# Shaping a nanobody against a staphylococcal protein

The target is Genomic island nu Sa alpha2, from Staphylococcus.

Target sequence: MIENKESFRLLYQAISELAAEMGDNQFETKSISLIFLDLDIEHEYFDKLFLSFIQYVSRHKGEAISYKNLLALIEDKMPRDLSLHIKHKIIIGFANNYLPELKPIADDIKSAIYNQVNKEIDLE

Starting nanobody, numbered sequentially rather than by an antibody scheme: EVQLVESGGGLVQPGGSLRLSCAASGVTFSDYSMGWFRQAPGKGREFVATHEVGRFGDRTNYADSVKGRFTISRDNAGNSVYLQMNSLRAEDTAVYYCLFDDLYYGGGDELYLYWGQGTQVTVSS

Computed backbone of the complex, before any changes:
């Protein structure tokens, strides 16, 4: 069991190295759990957000997923304010790891970032 | 206001090397990431490399097309990032853009990605 900060730091570093080999980077989240570790957000909040996303997707089966609704769920369930970039990483991470229904909006987010030239991201 | 100035581009023969530099100004040092994208004629911007700051250490990532040939590094004291490009190929010809990613600032809905003006790299006989 990892019981101190030194051992946890090395474990985190090892996981980050492996994630990077899988293509994880600031624009492509391959591991949503790694985002929560990096933010020091407890698993309870991961579970709450995940359940909320499952419920949202289930209620809107066959419908276009709303970007603003996903942001609102993150803002409602997370224990503190998060930057827009981190909220984007969370959406992309859940799309990759658990909820393929989010892939279209995750792709839209990534496309908007790549086309940005020192401007705000403009999504509906 | 954040400003990024790229330098080090130029004309080089296949197999040659170049070192790109990017200096950031107007930035308070904190947890942020810097990196490189490139754009070849008639194509969209392509990810090249990033140096990502993390809670327990820094991480680098590379596009498959440049792994083993390109190395990103960062000058902690000078707010600069570098891209060492070795074994250059014609396919590496592009405008190379530095980026700055303000990951941890703000609790608002604005995303702060800052791009430089670009530096031309041409690999030709």
């Amino acid at each position: 069991m990892i019981e101190n900060k030194e051992s946890f730091r090395l474990l985190y570093q090892a996981i980050s190295e492996l994630a990077a080999e899988m293509g994880d980077n600031q624009f492509e989240t391959k591991s949503i759990s790694l985002i929560f570790l990096d933010l020091d957000i407890e698993h309870e909040y991961f579970d709450k957000l995940f359940l909320s996303f499952i419920q949202y997707v289930s209620r809107h089966k066959g419908e276009a997923i709303s970007y603003k609704n996903l942001l609102a769920l993150i803002e409602d369930k997370m224990p503190r304010d998060l930057s827009l970039h981190i909220k984007h990483k969370i959406i992309i991470g859940f799309a990759n790891n658990y909820l393929p229904e989010l892939k279209p909006i995750a792709d839209d987010i990534k496309s908007a970032i790549y086309n940005q030239v020192n401007k705000e991201i403009d999504l509906e | 206001e954040v400003q990024l100035v790229e330098s080090g581009g130029g004309l080089v023969q296949p197999g040659g090397s170049l070192r790109l530099s990017c200096a950031a100004s107007g930035v308070t040092f904190s947890d942020y990431s810097m990196g490189w994208f490139r754009q070849a004629p008639g194509k969209g911007r392509e990810f090249v490399a990033t140096h990502e700051v993390g809670r327990f250490g820094d991480r680098t990532n590379y596009a498959d097309s440049v792994k083993g040939r390109f190395t990103i590094s960062r000058d902690n004291a000078g707010n600069s990032v570098y891209l060492q490009m070795n074994s250059l190929r014609a396919e590496d010809t592009a405008v190379y853009y530095c980026l700055f990613d303000d990951l941890y600032y703000g609790g608002g809905d604005e995303l702060y990605l800052y791009w430089g003006q670009g530096t031309q790299v041409t690999v030709s006989s």

Every structure and outcome here is a computed prediction, not a measurement.

## Round 1: G108V

In the starting design, our first template, G108 of CDR3 only grazes the target's L82, S83, L84 and K87. Is binding impaired by G108V?

No, it is predicted to be preserved. Valine brushes much the same surface, apparently finding no pocket to fill. The template stays.

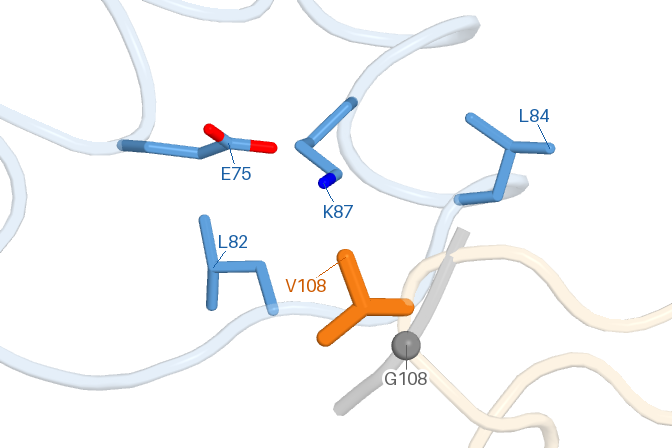
G108V near target E75, L82, L84 and K87, with the old side chain gray, the new one orange and target residues blue. Here and below, any dashes link polar atoms that lie close in one sampled model; the discussion ignores those that don't recur across predictions.

## Round 2: S33Y and D101H

The binder's S33 (CDR1) and D101 (CDR3) both hydrogen-bond to target Q26, and D101 also bonds to target H85. Could S33Y with D101H cost the binder some of its grip?

Yes, the predicted grip loosens, and the pair is dropped. No reliable bound arrangement emerges. Larger rings may crowd this polar spot, though either change could be responsible.

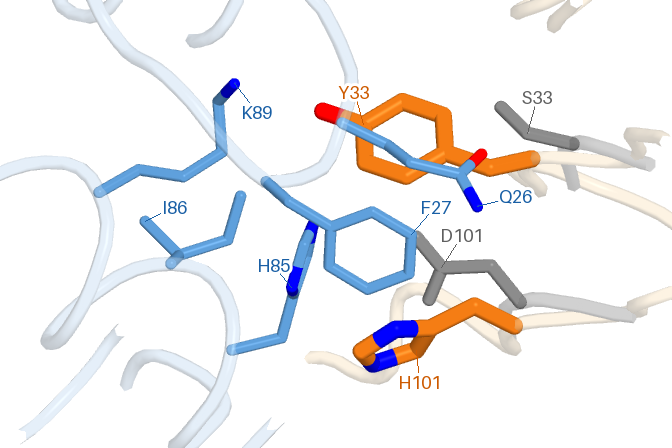
S33Y and D101H beside target Q26, F27, H85, I86 and K89.

## Round 3: L103T

L103, in CDR3, rests against the target's H85 and I86, and its backbone hydrogen-bonds to target S83. What does L103T do to complex formation?

It is predicted to leave it unaffected. Threonine makes only glancing contact with target I86, suggesting that leucine's contacts contribute little. The template keeps leucine.

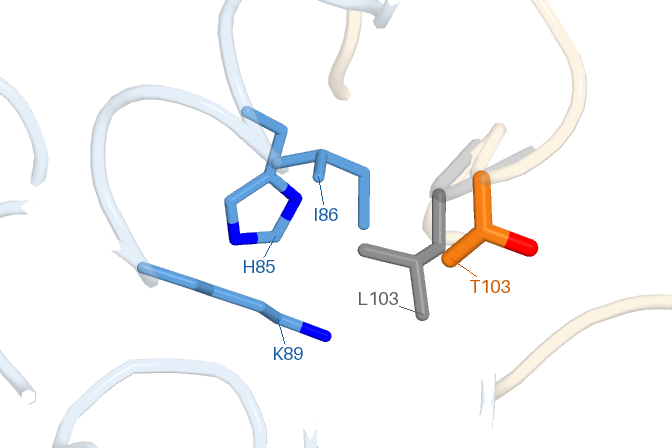
L103T beside target H85, I86 and K89.

## Round 4: F56Q and L111H

F56, in CDR2, lies against the target's helical F8 and Y12, while L111, in CDR3, skims target Q116 and K119. Would ordering F56Q with L111H give me a better binder?

No, a worse one by prediction, with no trustworthy placement on the target. Losing the aromatic contact is a plausible cause, but L111H may share the blame. Neither is kept.

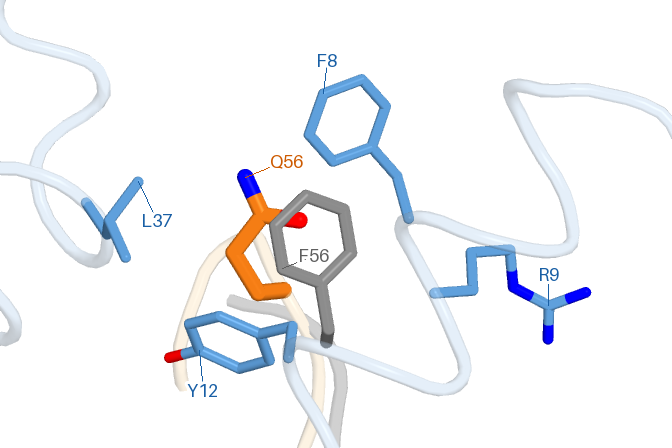
F56Q beside target F8, R9, Y12 and L37.

## Round 5: R55D and Y114R

R55, in CDR2, forms a salt bridge with target D40 and hydrogen-bonds to target D38 and the backbone of L37. The binder's Y114, in CDR3, just reaches target N118. Is binding impaired by R55D with Y114R?

Yes, it is predicted to be impaired, and the binder's position becomes uncertain. An aspartate facing the target's D38 and D40 would likely be repelled, although Y114R's share cannot be separated. Both are discarded.

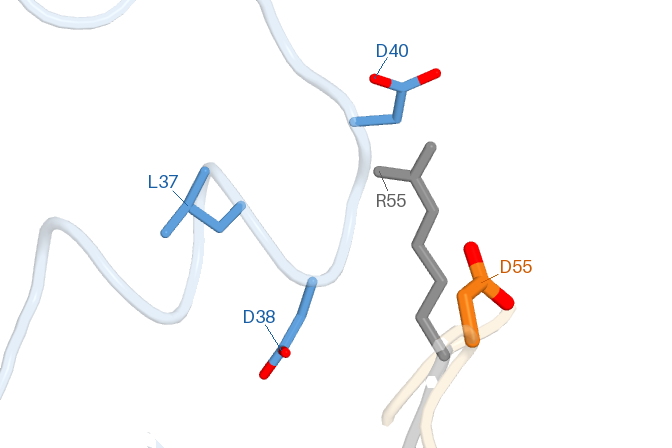
R55D beside target L37, D38 and D40.

## Round 6: L113F

The binder's L113, in CDR3, nestles against the target's F27 and I113. Could L113F weaken the binder's hold?

No, the modelled hold stays about as before. Phenylalanine keeps both partners and adds target H85, so this patch seems to accept either hydrophobic side chain. The template is unchanged.

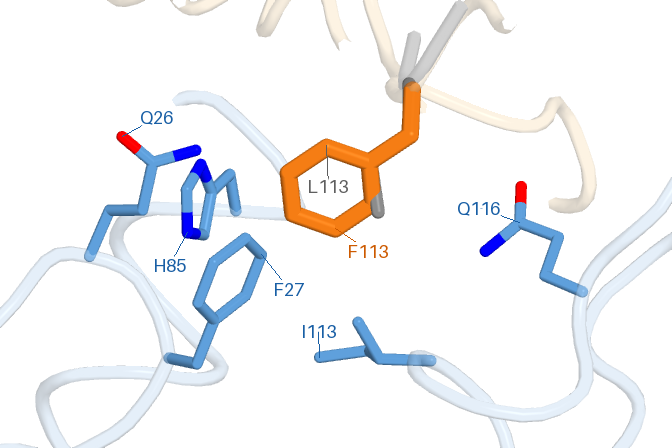
L113F among target Q26, F27, H85, I113 and Q116.

## Round 7: E110S

E110, in CDR3, lightly touches target L84. How does E110S affect complex formation?

Hardly at all, the prediction says. Serine makes no lasting contact, and the binder's R55 loses its backbone hydrogen bond to target D38. Neither that bond nor the glutamate looks essential, but with nothing gained, E110 stays.

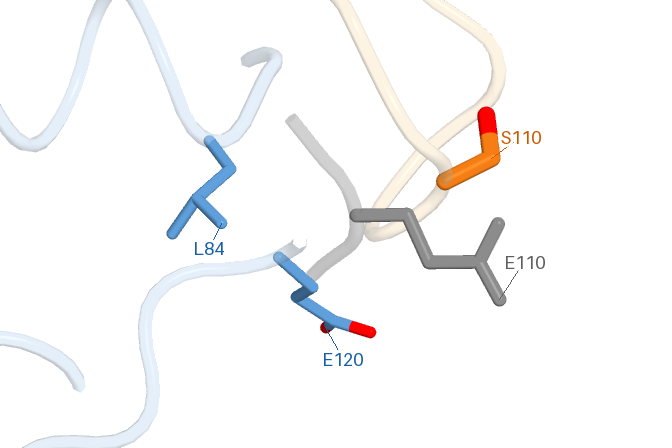
E110S near target L84 and E120.

## Round 8: F56W

The ring of the binder's F56 sits against target F8 and Y12. Would ordering F56W give me a better binder?

No, a predicted equivalent. Tryptophan meets the same residues, so a larger ring appears to fit. Nearby, the binder's R59 gains a salt bridge to target D38 while its E52 lets go of target Q26. The template retains phenylalanine.

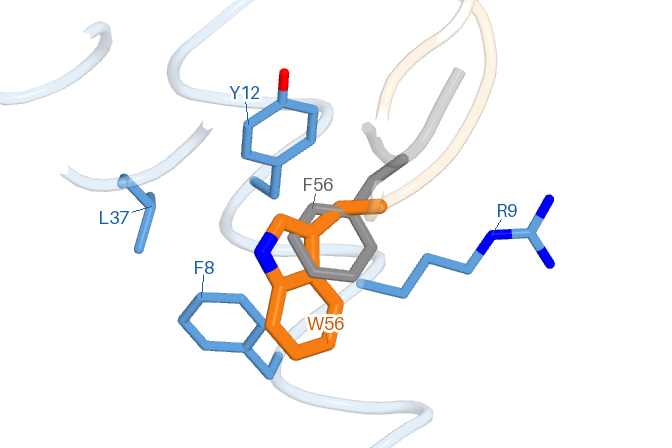
F56W beside target F8, R9, Y12 and L37.

## Round 9: L103Y and Y104F

In CDR3, L103 contacts target S83, H85 and I86, and Y104 hydrogen-bonds to target D38. Is binding impaired by L103Y with Y104F?

No, it is expected to be preserved. Y103 keeps leucine's contacts and extends to target K89, while F104, lacking a hydroxyl, loses the bond to D38. These effects may cancel, or both may be small. The pair is not adopted.

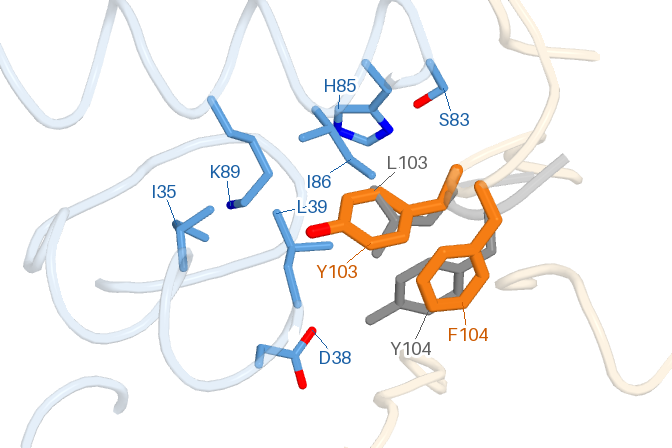
L103Y and Y104F near target D38, L39, S83, H85, I86 and K89.

## Round 10: D101E and G107N

The binder's D101 hydrogen-bonds to target Q26 and H85, and G107, also in CDR3, grazes target L82. Could D101E with G107N cost the binder some of its grip?

No, the predicted grip tightens, and this becomes the template. E101 gives up target Q26, keeps H85 and forms a salt bridge with K89, while N107 only skims target D81 and L82. Elsewhere, the framework's R45 and F47 settle against target Y114 and N25, respectively. Glutamate's longer reach is a plausible explanation, but neither change is tested alone.

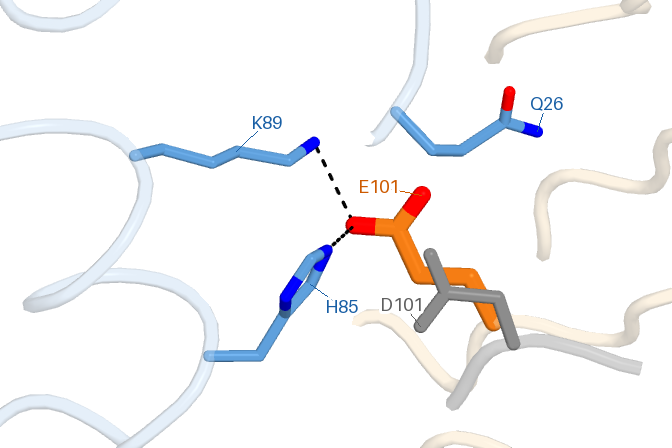
D101E beside target Q26, H85 and K89.

## Round 11: V53I

V53, in CDR2, has no consistent partner on the target. What does V53I do to complex formation?

Complex formation is predicted to be favoured, and I53 joins the template. Isoleucine has no regular partner either, so contacts do not explain the gain. It might steady the loop carrying the binder's R55 and F56.

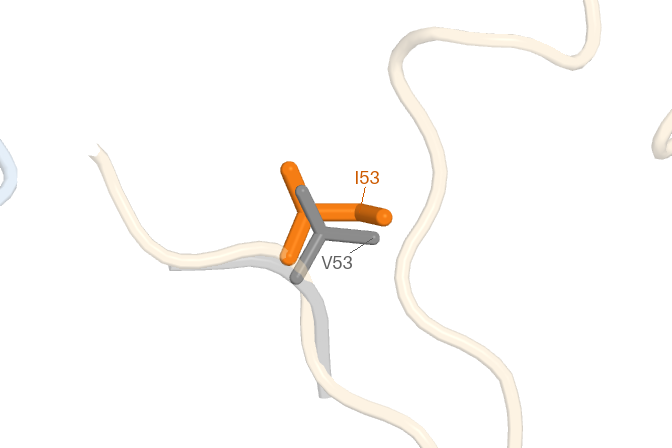
V53I, with no target residue close enough to draw.

## Round 12: D31T

D31, in CDR1, makes no sustained contact with the target. Would ordering D31T give me a better binder?

No, the prediction is a worse binder, so D31 stays. Threonine also stays clear of the target, but the binder's R55 loses backbone hydrogen bonds to target Y12 and D38. The effect is presumably indirect, and its cause is unclear.

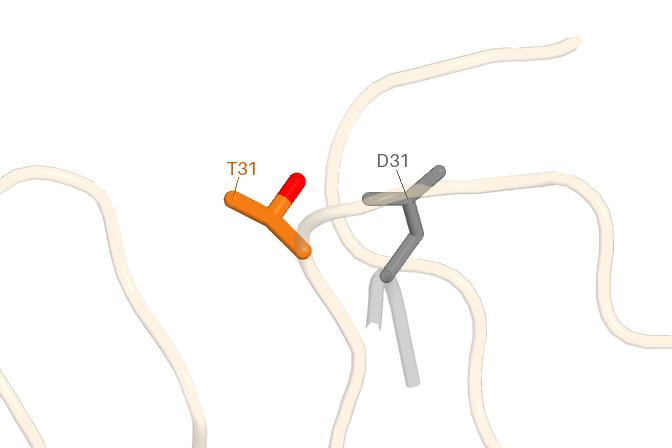
D31T, with no target residue within drawing range.

## Round 13: F56S

In the current template, F56 leans on target L37 as well as F8 and Y12. Is binding impaired by F56S?

Yes, predicted binding is severely impaired, and no dependable docked position remains. Serine is probably too small and polar to cover this patch. That reading fits tryptophan's tolerance in round 8 and the decline involving glutamine in round 4. F56 stays.

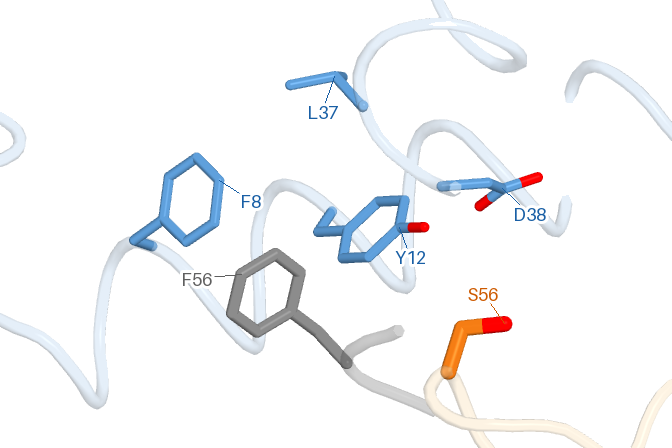
F56S beside target F8, Y12, L37 and D38.

## Round 14: Y112N

Y112, in CDR3, presses against the target's loop residue S83. Could Y112N loosen the binder's grip?

No, the computed grip tightens, and N112 enters the template. Asparagine only brushes S83, and the binder's E101 loses its hydrogen bond to target H85, so the contacts do not account for the improvement. Perhaps a smaller side chain lets CDR3 settle more comfortably.

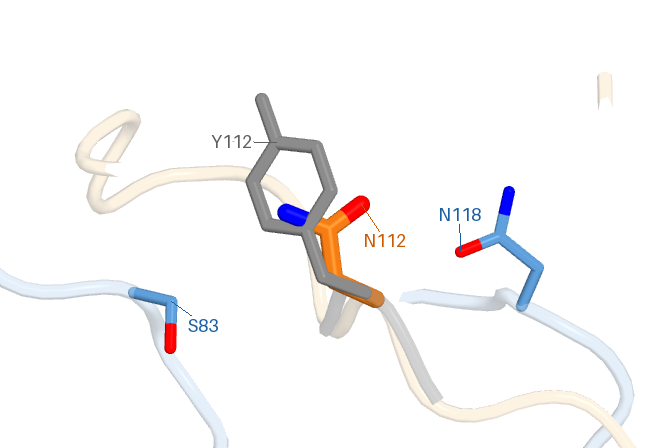
Y112N near target S83 and N118.

## Round 15: D102G and N107G

In CDR3, D102 has no persistent target contact, and N107 skims target L82, S83 and L84. How do D102G and N107G together affect complex formation?

It is predicted to be disfavoured, so the template stands. G107 grazes target D81 and L82, and the binder's E101 regains its bond to target H85. However, its R45 leaves target Y114, and its G108 loses a backbone hydrogen bond to target K87. The added glycines may make CDR3 too flexible, though neither can be singled out.

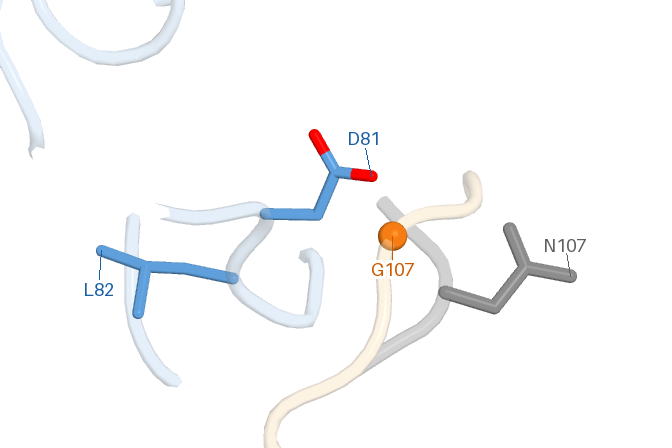
N107G near target D81 and L82.

## The resulting design

The best design is the template from round 14, carrying V53I, D101E, G107N and Y112N. Its predicted binding is far better than the starting design's, with moderate confidence in the modelled interface.

Final sequence: EVQLVESGGGLVQPGGSLRLSCAASGVTFSDYSMGWFRQAPGKGREFVATHEIGRFGDRTNYADSVKGRFTISRDNAGNSVYLQMNSLRAEDTAVYYCLFEDLYYGNGDELNLYWGQGTQVTVSS

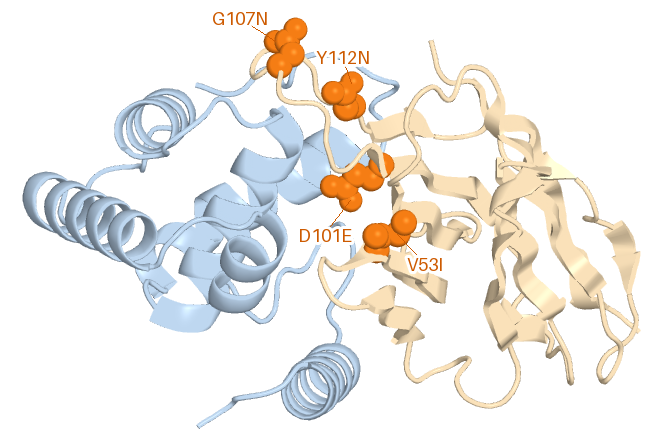
The final complex, with the target pale blue, the binder pale orange and side chains that differ from the start as orange spheres.

## What this target wants

The clearest predicted preference is for a large aromatic at binder position 56, against the target's F8, Y12 and L37. Phenylalanine and tryptophan both serve. Beside it, the models place the binder's R55 and R59 against the target's acidic D40 and D38, which argues for keeping positive charge there.

The target's F27, H85 and I113 form another patch, covered by hydrophobic binder residues including F37, L99, L111, L113 and W115. Position 113 accepts leucine or phenylalanine. At its edge, the predictions favour E101, which reaches target K89, in combination with N107. They also favour I53 and N112 and the retention of D31, for reasons the contacts leave open. Binder positions 103, 104, 108 and 110 tolerate the changes tried without predicted gain.

Above all, the predictions advise against a small polar residue at binder position 56. They also disfavour these pairs: rings at 33 and 101, glutamine at 56 with histidine at 111, aspartate at 55 with arginine at 114, and glycines at 102 and 107.